Designing a minibinder against a Flavobacterium DMP19 family protein

The target was a DMP19 family protein from Flavobacterium, possibly a single domain of it, with this sequence: MKTEKERIEKIKRHKKTLPYIKKEELLNYNDNTWDLFFLLLSNYYEIMDIETEDDFTDSQRTLIAYNIMYGEITTGGFLELIKNGYGSYIFESIFSETLKKWGATEMAVHINKAKEIYFQNKTELEIVRTCEDLFDMYQQYPEFNVLDNEFFKIMNSESDKIKQYIQQHINEFAIVA

The starting design was this 70-residue minibinder: MTKEEKMERIVEKLEEVIEKYAEKGDELTPRQKRRLESAVKIVERYRGGDKNVRARVINYAMLLNRILRR

Backbone model:
Amino acid sequence: MKTEKERIEKIKRHKKTLPYIKKEELLNYNDNTWDLFFLLLSNYYEIMDIETEDDFTDSQRTLIAYNIMYGEITTGGFLELIKNGYGSYIFESIFSETLKKWGATEMAVHINKAKEIYFQNKTELEIVRTCEDLFDMYQQYPEFNVLDNEFFKIMNSESDKIKQYIQQHINEFAIVA
Amino acid sequence: MTKEEKMERIVEKLEEVIEKYAEKGDELTPRQKRRLESAVKIVERYRGGDKNVRARVINYAMLLNRILRR
């Protein structure tokens, strides 16, 4: 039935938000960890114009969350992440548990350390703040300086572990043609 | 399209979202204004050559419109 292929493709698009990526394009991005993440995330961005985040799989949402965490911590630390309203997105989800399953165990343990402090102080940490308040937040919660420093020590090796998982399970992240 | 060209398209779309919400002016809540200010600063850092903000540029491009609606 020549409409069978079309019907199957519609079902895949309807049920999943997995982008079609050419095999040769994937090979061009596989050399560097963040090149691979960029390829996937840029495609998810295009899908996000049509679909909602809730339509993405747990694997796709976890990679998106990793990008959020990485971006916020590398520019302003854990308190920047919290100040910008990402605390619930990172600490109140399956994010750390999924990273552990992927083999990024040190990052999962580290996120859980930050999670404990976040939950102990959530009401105070979630007060709406300005950009200038970041210094004062670190004065009130100096333990996040230590957590930021430990993140910087492990971030490259843990990102490489995430890359390895993605490469071994690429069909959770994209349809390679 | 090169990696750099893909990134440039993403930044341009983020700039469009920033302009859209800047037009609302005083209709923005304090939280919305701060998120918009952060997005502006990230674009400025990217345009100034800071390679370390690419992850945040992608985040804002993907999510800023949805975040600002809340």
């Amino acid at each position: 039935m020549k409409t069978e292929k079309e019907r199957i493709e519609k079902i895949k698009r309807h049920k999943k938000t997995l982008p079609y990526i050419k095999k040769e394009e994937l090979l061009n991005y596989n050399d560097n960890t963040w090149d691979l993440f960029f390829l996937l995330l840029s495609n998810y961005y295009e899908i996000m114009d049509i679909e909602t985040e809730d339509d993405f799989t747990d694997s796709q949402r976890t990679l998106i969350a990793y990008n959020i965490m990485y971006g916020e911590i590398t520019t302003g630390g854990f308190l920047e992440l919290i100040k910008n309203g990402y605390g619930s997105y990172i600490f109140e989800s399956i994010f750390s548990e999924t990273l552990k399953k992927w083999g990024a165990t040190e990052m999962a343990v580290h996120i859980n350390k930050a999670k404990e402090i976040y939950f102990q102080n959530k009401t105070e940490l979630e007060i709406v703040r300005t950009c200038e308040d970041l210094f004062d937040m670190y004065q009130q919660y100096p333990e996040f300086n230590v957590l930021d420093n430990e993140f910087f020590k492990i971030m490259n090796s843990e990102s490489d572990k995430i890359k390895q998982y993605i490469q071994q399970h690429i069909n959770e992240f994209a349809i390679v043609a | 399209m090169t990696k750099e060209e893909k990134m440039e398209r993403i930044v341009e779309k983020l700039e469009e979202v920033i302009e859209k919400y800047a037009e609302k002016g005083d209709e923005l809540t304090p939280r919305q204004k701060r998120r918009l200010e952060s997005a502006v600063k990230i674009v400025e850092r990217y345009r100034g050559g800071d390679k370390n903000v690419r992850a945040r540029v992608i985040n804002y491009a993907m999510l800023l419109n949805r975040i600002l609606r809340r």

All structures and binding effects described here were inferred by computation rather than observed in experiments.

The first design substituted Ile10→Leu in the binder's first helix and was predicted to be damaging. Isoleucine had rested against the target's Ser42 and Tyr45, whereas leucine reached only Tyr45. The two side chains are the same size, so the surface may suit isoleucine's branching close to the backbone. The starting sequence remained the working design.

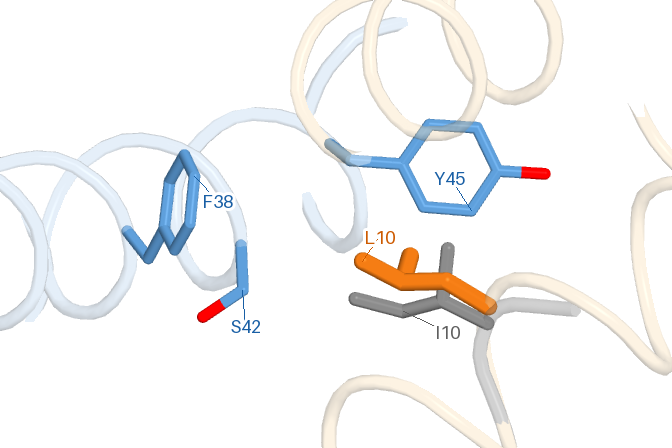
Ile10→Leu beside the target's Phe38, Ser42 and Tyr45, with the old side chain gray, the new one orange and target residues blue. Only one of the repeated predictions is pictured each time, with dashes for its possible hydrogen bonds; the text counts only contacts that most of the models share.

Arg66→Lys, in the third helix, was predicted to be tolerated. Arginine had lain against the target's Met48, and lysine traded that contact for a salt bridge to the target's Glu53. The interactions may have been of similar worth, and arginine stayed.

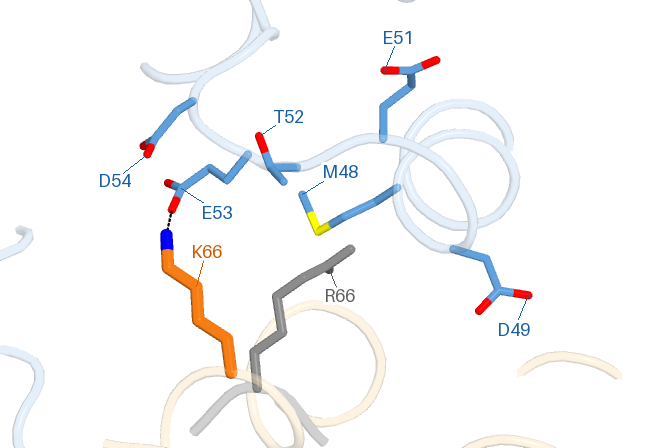
Arg66→Lys near the target's Met48 and Glu53.

Earlier in the same helix, Ala55→Met was predicted to be advantageous. Alanine had offered just a backbone hydrogen bond to the target's Asn67. Methionine kept that bond and extended its side chain against the target's Trp34, Phe37, Phe38, Leu41 and Asn67. Its flexible, nonpolar chain probably filled a largely hydrophobic pocket that alanine had left open. Met55 entered the working design.

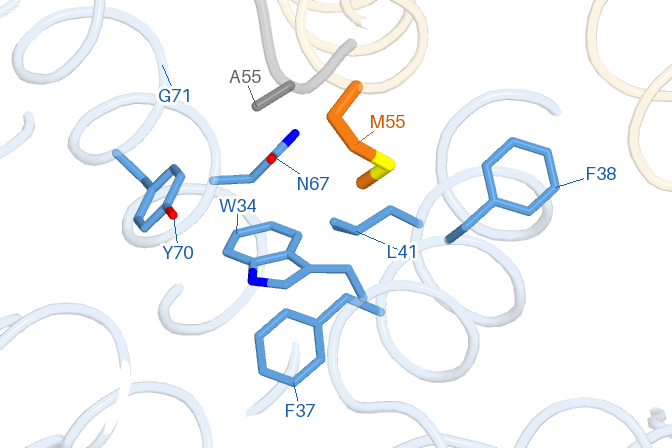
Ala55→Met among the target's Trp34, Phe37, Phe38, Leu41 and Asn67.

The next design carried Leu63→Trp, which was predicted to be tolerated. Leucine had only grazed the target's Tyr86, while tryptophan spread across the target's Glu53, Ile64, Ile68 and Tyr89. Meanwhile, the binder's Arg31 and Arg35 lost touch with the target's Gly85, which may have offset the added packing. The substitution was not kept.

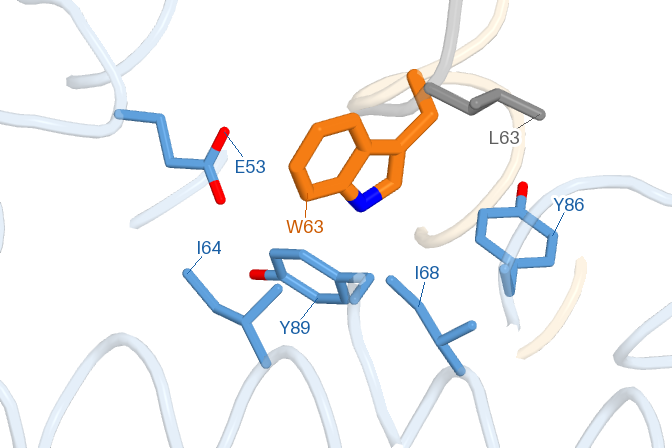
Leu63→Trp with the target's Glu53, Ile64, Ile68, Tyr86 and Tyr89.

For Arg69→Asn, near the binder's C-terminus, the predicted effect was neutral. Arginine had donated a hydrogen bond to the backbone of the target's Ile50, and the shorter asparagine found no lasting partner. That bond apparently contributed little, though with nothing gained, arginine stayed.

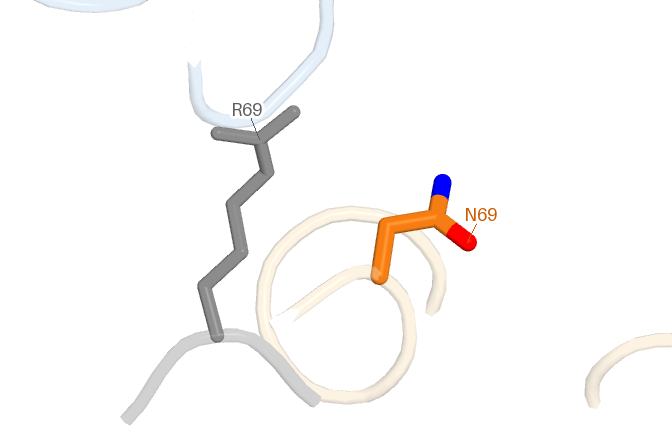
Arg69→Asn, with the old binder laid onto the new pose and no target residue near enough to draw.

Met55→Ser was predicted to be damaging. Serine preserved the backbone hydrogen bond to the target's Asn67 and added another bond to that residue, but gave up the packing against the target's Trp34, Phe37, Phe38 and Leu41. With both alanine and serine trailing methionine, nonpolar bulk seemed to matter more here than extra hydrogen bonding. Methionine was retained.

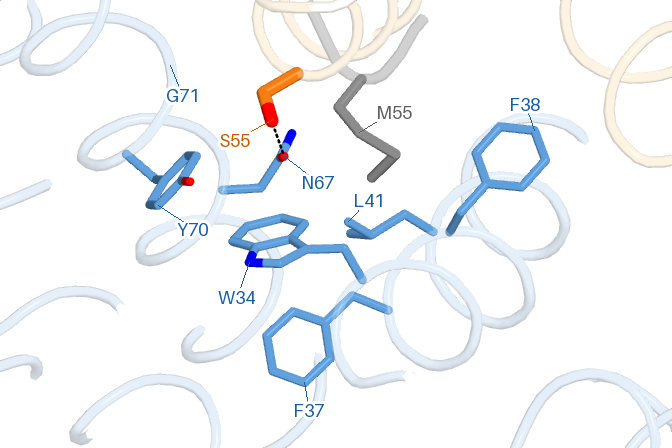
Met55→Ser with the target's Trp34, Phe37, Phe38, Leu41 and Asn67.

Another substitution in the third helix, Ala61→Glu, was predicted to be severely damaging. Both residues sat against the target's Tyr45, though the binder's neighboring Met62 now lost contact with the target's Tyr44. Those small shifts hardly explained so large a penalty. Plausibly, glutamate crowded a snug spot and brought negative charge too near the target's Asp49. Alanine stayed.

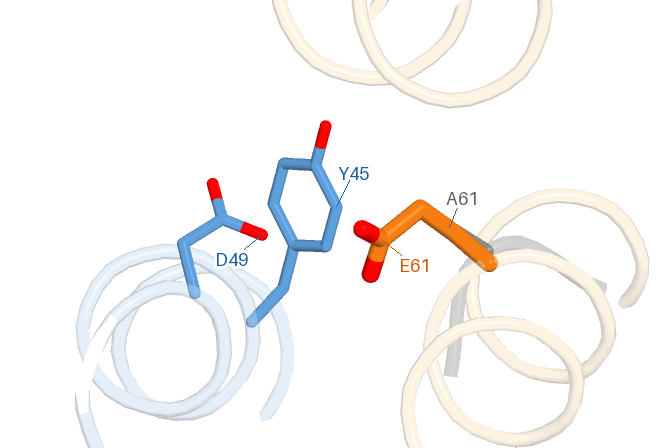
Ala61→Glu next to the target's Tyr45 and Asp49.

Together, Lys6→Arg/Arg69→Glu were predicted to be tolerated. Arg6 kept lysine's salt bridge to the target's Glu25 and its packing on Phe38, and also reached the target's Glu46 and Ser42. Glu69, like asparagine before it, lost the bond to the target's Ile50 backbone and made no stable contact. Either both effects were small or they canceled, and neither substitution was carried forward.

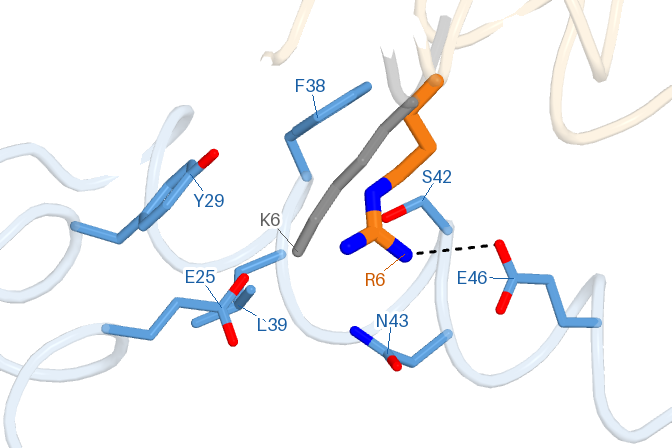
Lys6→Arg with the target's Glu25, Phe38, Ser42 and Glu46.

At the binder's N-terminus, Met1→Gln made no appreciable difference to predicted binding. Methionine had merely brushed the target's Glu25, and glutamine had no consistent contact, as might be expected at a loose chain end. The working design was unchanged.

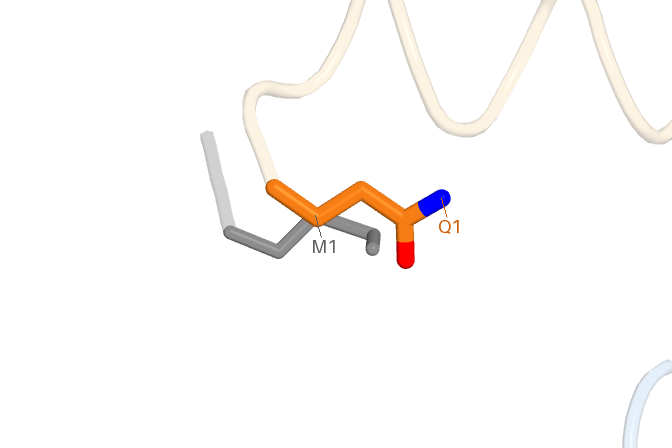
Met1→Gln, with no target residue close enough to be shown.

Back in the third helix, Asn59→Asp was predicted to be advantageous. Aspartate, nearly identical in shape, still nestled against the target's Asn67 and Ile68 and hydrogen-bonded to the Asn67 side chain. It lost asparagine's bond to that residue's backbone, and some polar contacts elsewhere disappeared too, so the contacts did not account for the gain. Asp59 joined the working design.

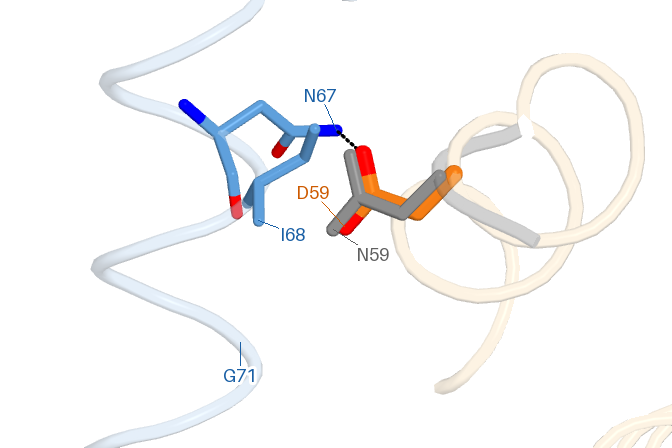
Asn59→Asp beside the target's Asn67, Ile68 and Gly71.

A design with Asp59→Leu followed, and this was predicted to be strongly damaging. Leucine still touched the target's Ile68, but its hydrocarbon side chain could not hydrogen-bond to the target's Asn67. The binder's Arg56 also lost its salt bridge to the target's Glu72. Asparagine and aspartate had both bonded to Asn67, suggesting that the site needed a polar partner, and aspartate remained.

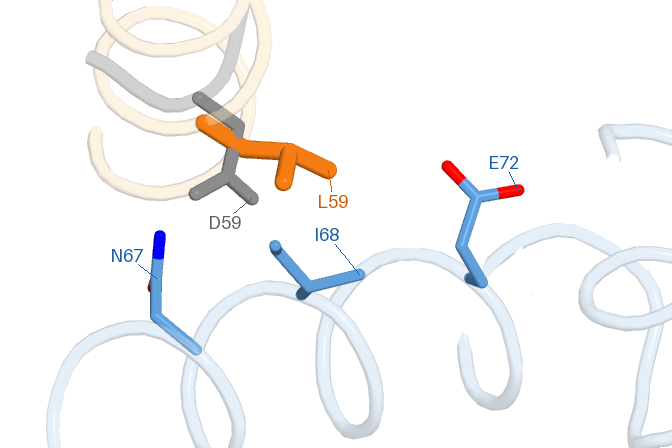
Asp59→Leu with the target's Asn67, Ile68 and Glu72.

The pair Lys13→Trp/Arg34→Met was predicted to be damaging. Trp13 leaned on the target's Tyr45 as lysine had, but could not replace the salt bridge to the target's Glu46. In the second helix, Met34 removed a positive charge near the target's Lys83, yet forfeited arginine's hydrogen bond to the target's Arg129 backbone and only skimmed Lys83 and Asn84. Either loss could have been responsible, and both substitutions were dropped.

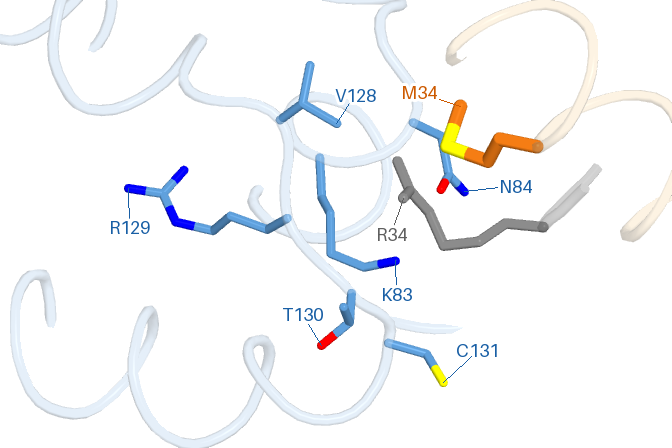
Arg34→Met near the target's Lys83, Asn84 and Arg129.

Met62→Phe/Asn65→Tyr, which placed aromatic rings in the third helix, was predicted to be damaging. Phe62 met the same target residues as methionine: Leu41, Tyr44, Tyr45, Met48 and Ile64. Tyr65 settled on the target's Met48 and Asp49, which asparagine had hardly reached. However, the binder's Met55 lost its packing on the target's Asn67, as did the binder's Ile58 on the target's Leu41. The rigid rings may have shifted the helix, although neither could be blamed alone. The pair was discarded.

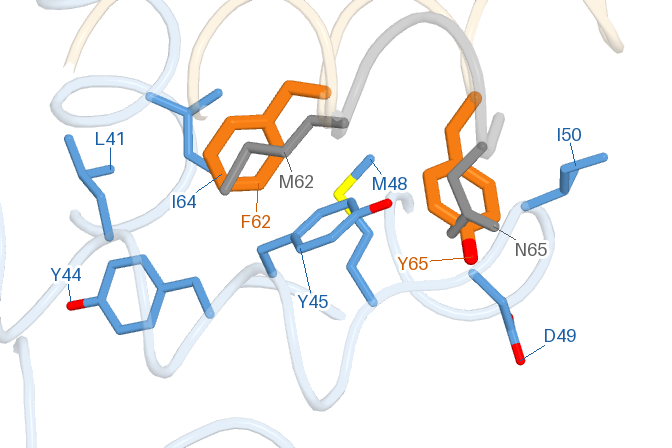
Met62→Phe/Asn65→Tyr with the target's Leu41, Tyr44, Tyr45, Met48, Asp49 and Ile64.

Combining Arg31→Gln/Asn65→Lys was predicted to be advantageous. In the second helix, Gln31 kept only a faint version of arginine's contact with the target's Asn84, while the binder's Arg35 gained a hydrogen bond to that residue. Lys65 went well beyond asparagine's glancing contacts: it lay along the target's Tyr45 and Met48, hydrogen-bonded to the Tyr45 backbone and formed a salt bridge with Asp49. A flexible chain with a positive tip plausibly suited this mixed nonpolar and acidic patch, but neither substitution was tested alone. Both entered the working design.

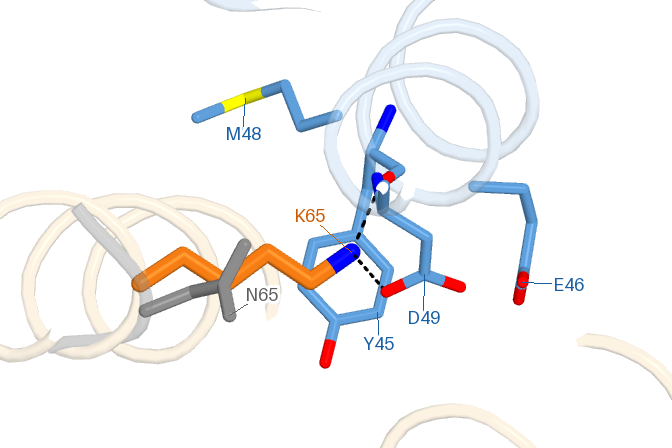
Asn65→Lys with the target's Tyr45, Glu46, Met48 and Asp49.

In the first helix, Lys13→Arg was predicted to be tolerated. Arginine reproduced lysine's packing on the target's Tyr45 and its salt bridges to the target's Glu46 and Asp49. Either long, positive side chain seemed to serve, and lysine stayed.

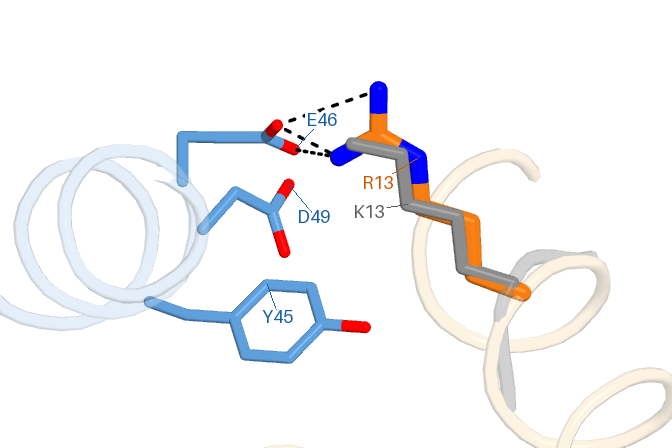
Lys13→Arg beside the target's Tyr45, Glu46 and Asp49.

The best design overall carried Arg31→Gln/Ala55→Met/Asn59→Asp/Asn65→Lys. It was predicted to bind far better than the start, with a confidently modelled interface, and had this sequence: MTKEEKMERIVEKLEEVIEKYAEKGDELTPQQKRRLESAVKIVERYRGGDKNVRMRVIDYAMLLKRILRR

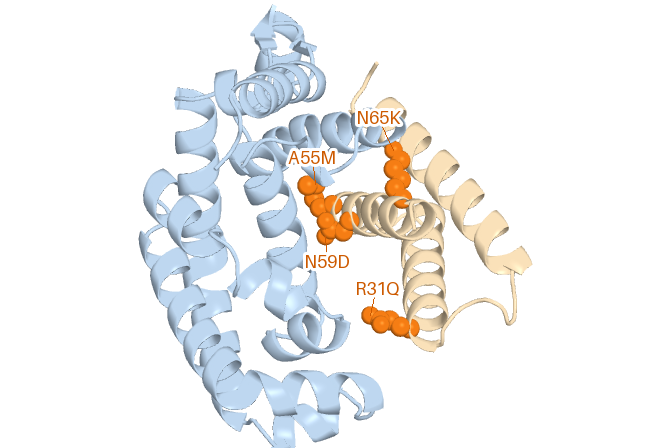
The final complex, with the target pale blue, the binder pale orange and the side chains that differ from the start as orange spheres.

For this target, the predictions favored an interface built around the binder's third helix. Position 55 did best with methionine, a long nonpolar side chain reaching the target's Trp34, Phe37 and Phe38. The binder's Ile58 and Met62 continued that packing toward the target's Tyr45, Met48 and Ile64. Position 59 favored a short polar partner for the target's Asn67, preferably aspartate. Against the target's Tyr45, a small alanine suited binder position 61, and isoleucine suited position 10.

Around this core, the modelled interface paired positive binder residues with target acids: Lys6 with Glu25, Lys13 with Glu46 and Asp49, Lys65 with Asp49, and Arg56 with Glu72. Lysine and arginine looked interchangeable at binder positions 13 and 66, and the substitutions tried at 1, 63 and 69 changed little. The predictions argued most strongly against glutamate at 61 and leucine at 59. They also disfavored a small residue at 55, leucine at 10, Trp13 combined with Met34, and Phe62 combined with Tyr65.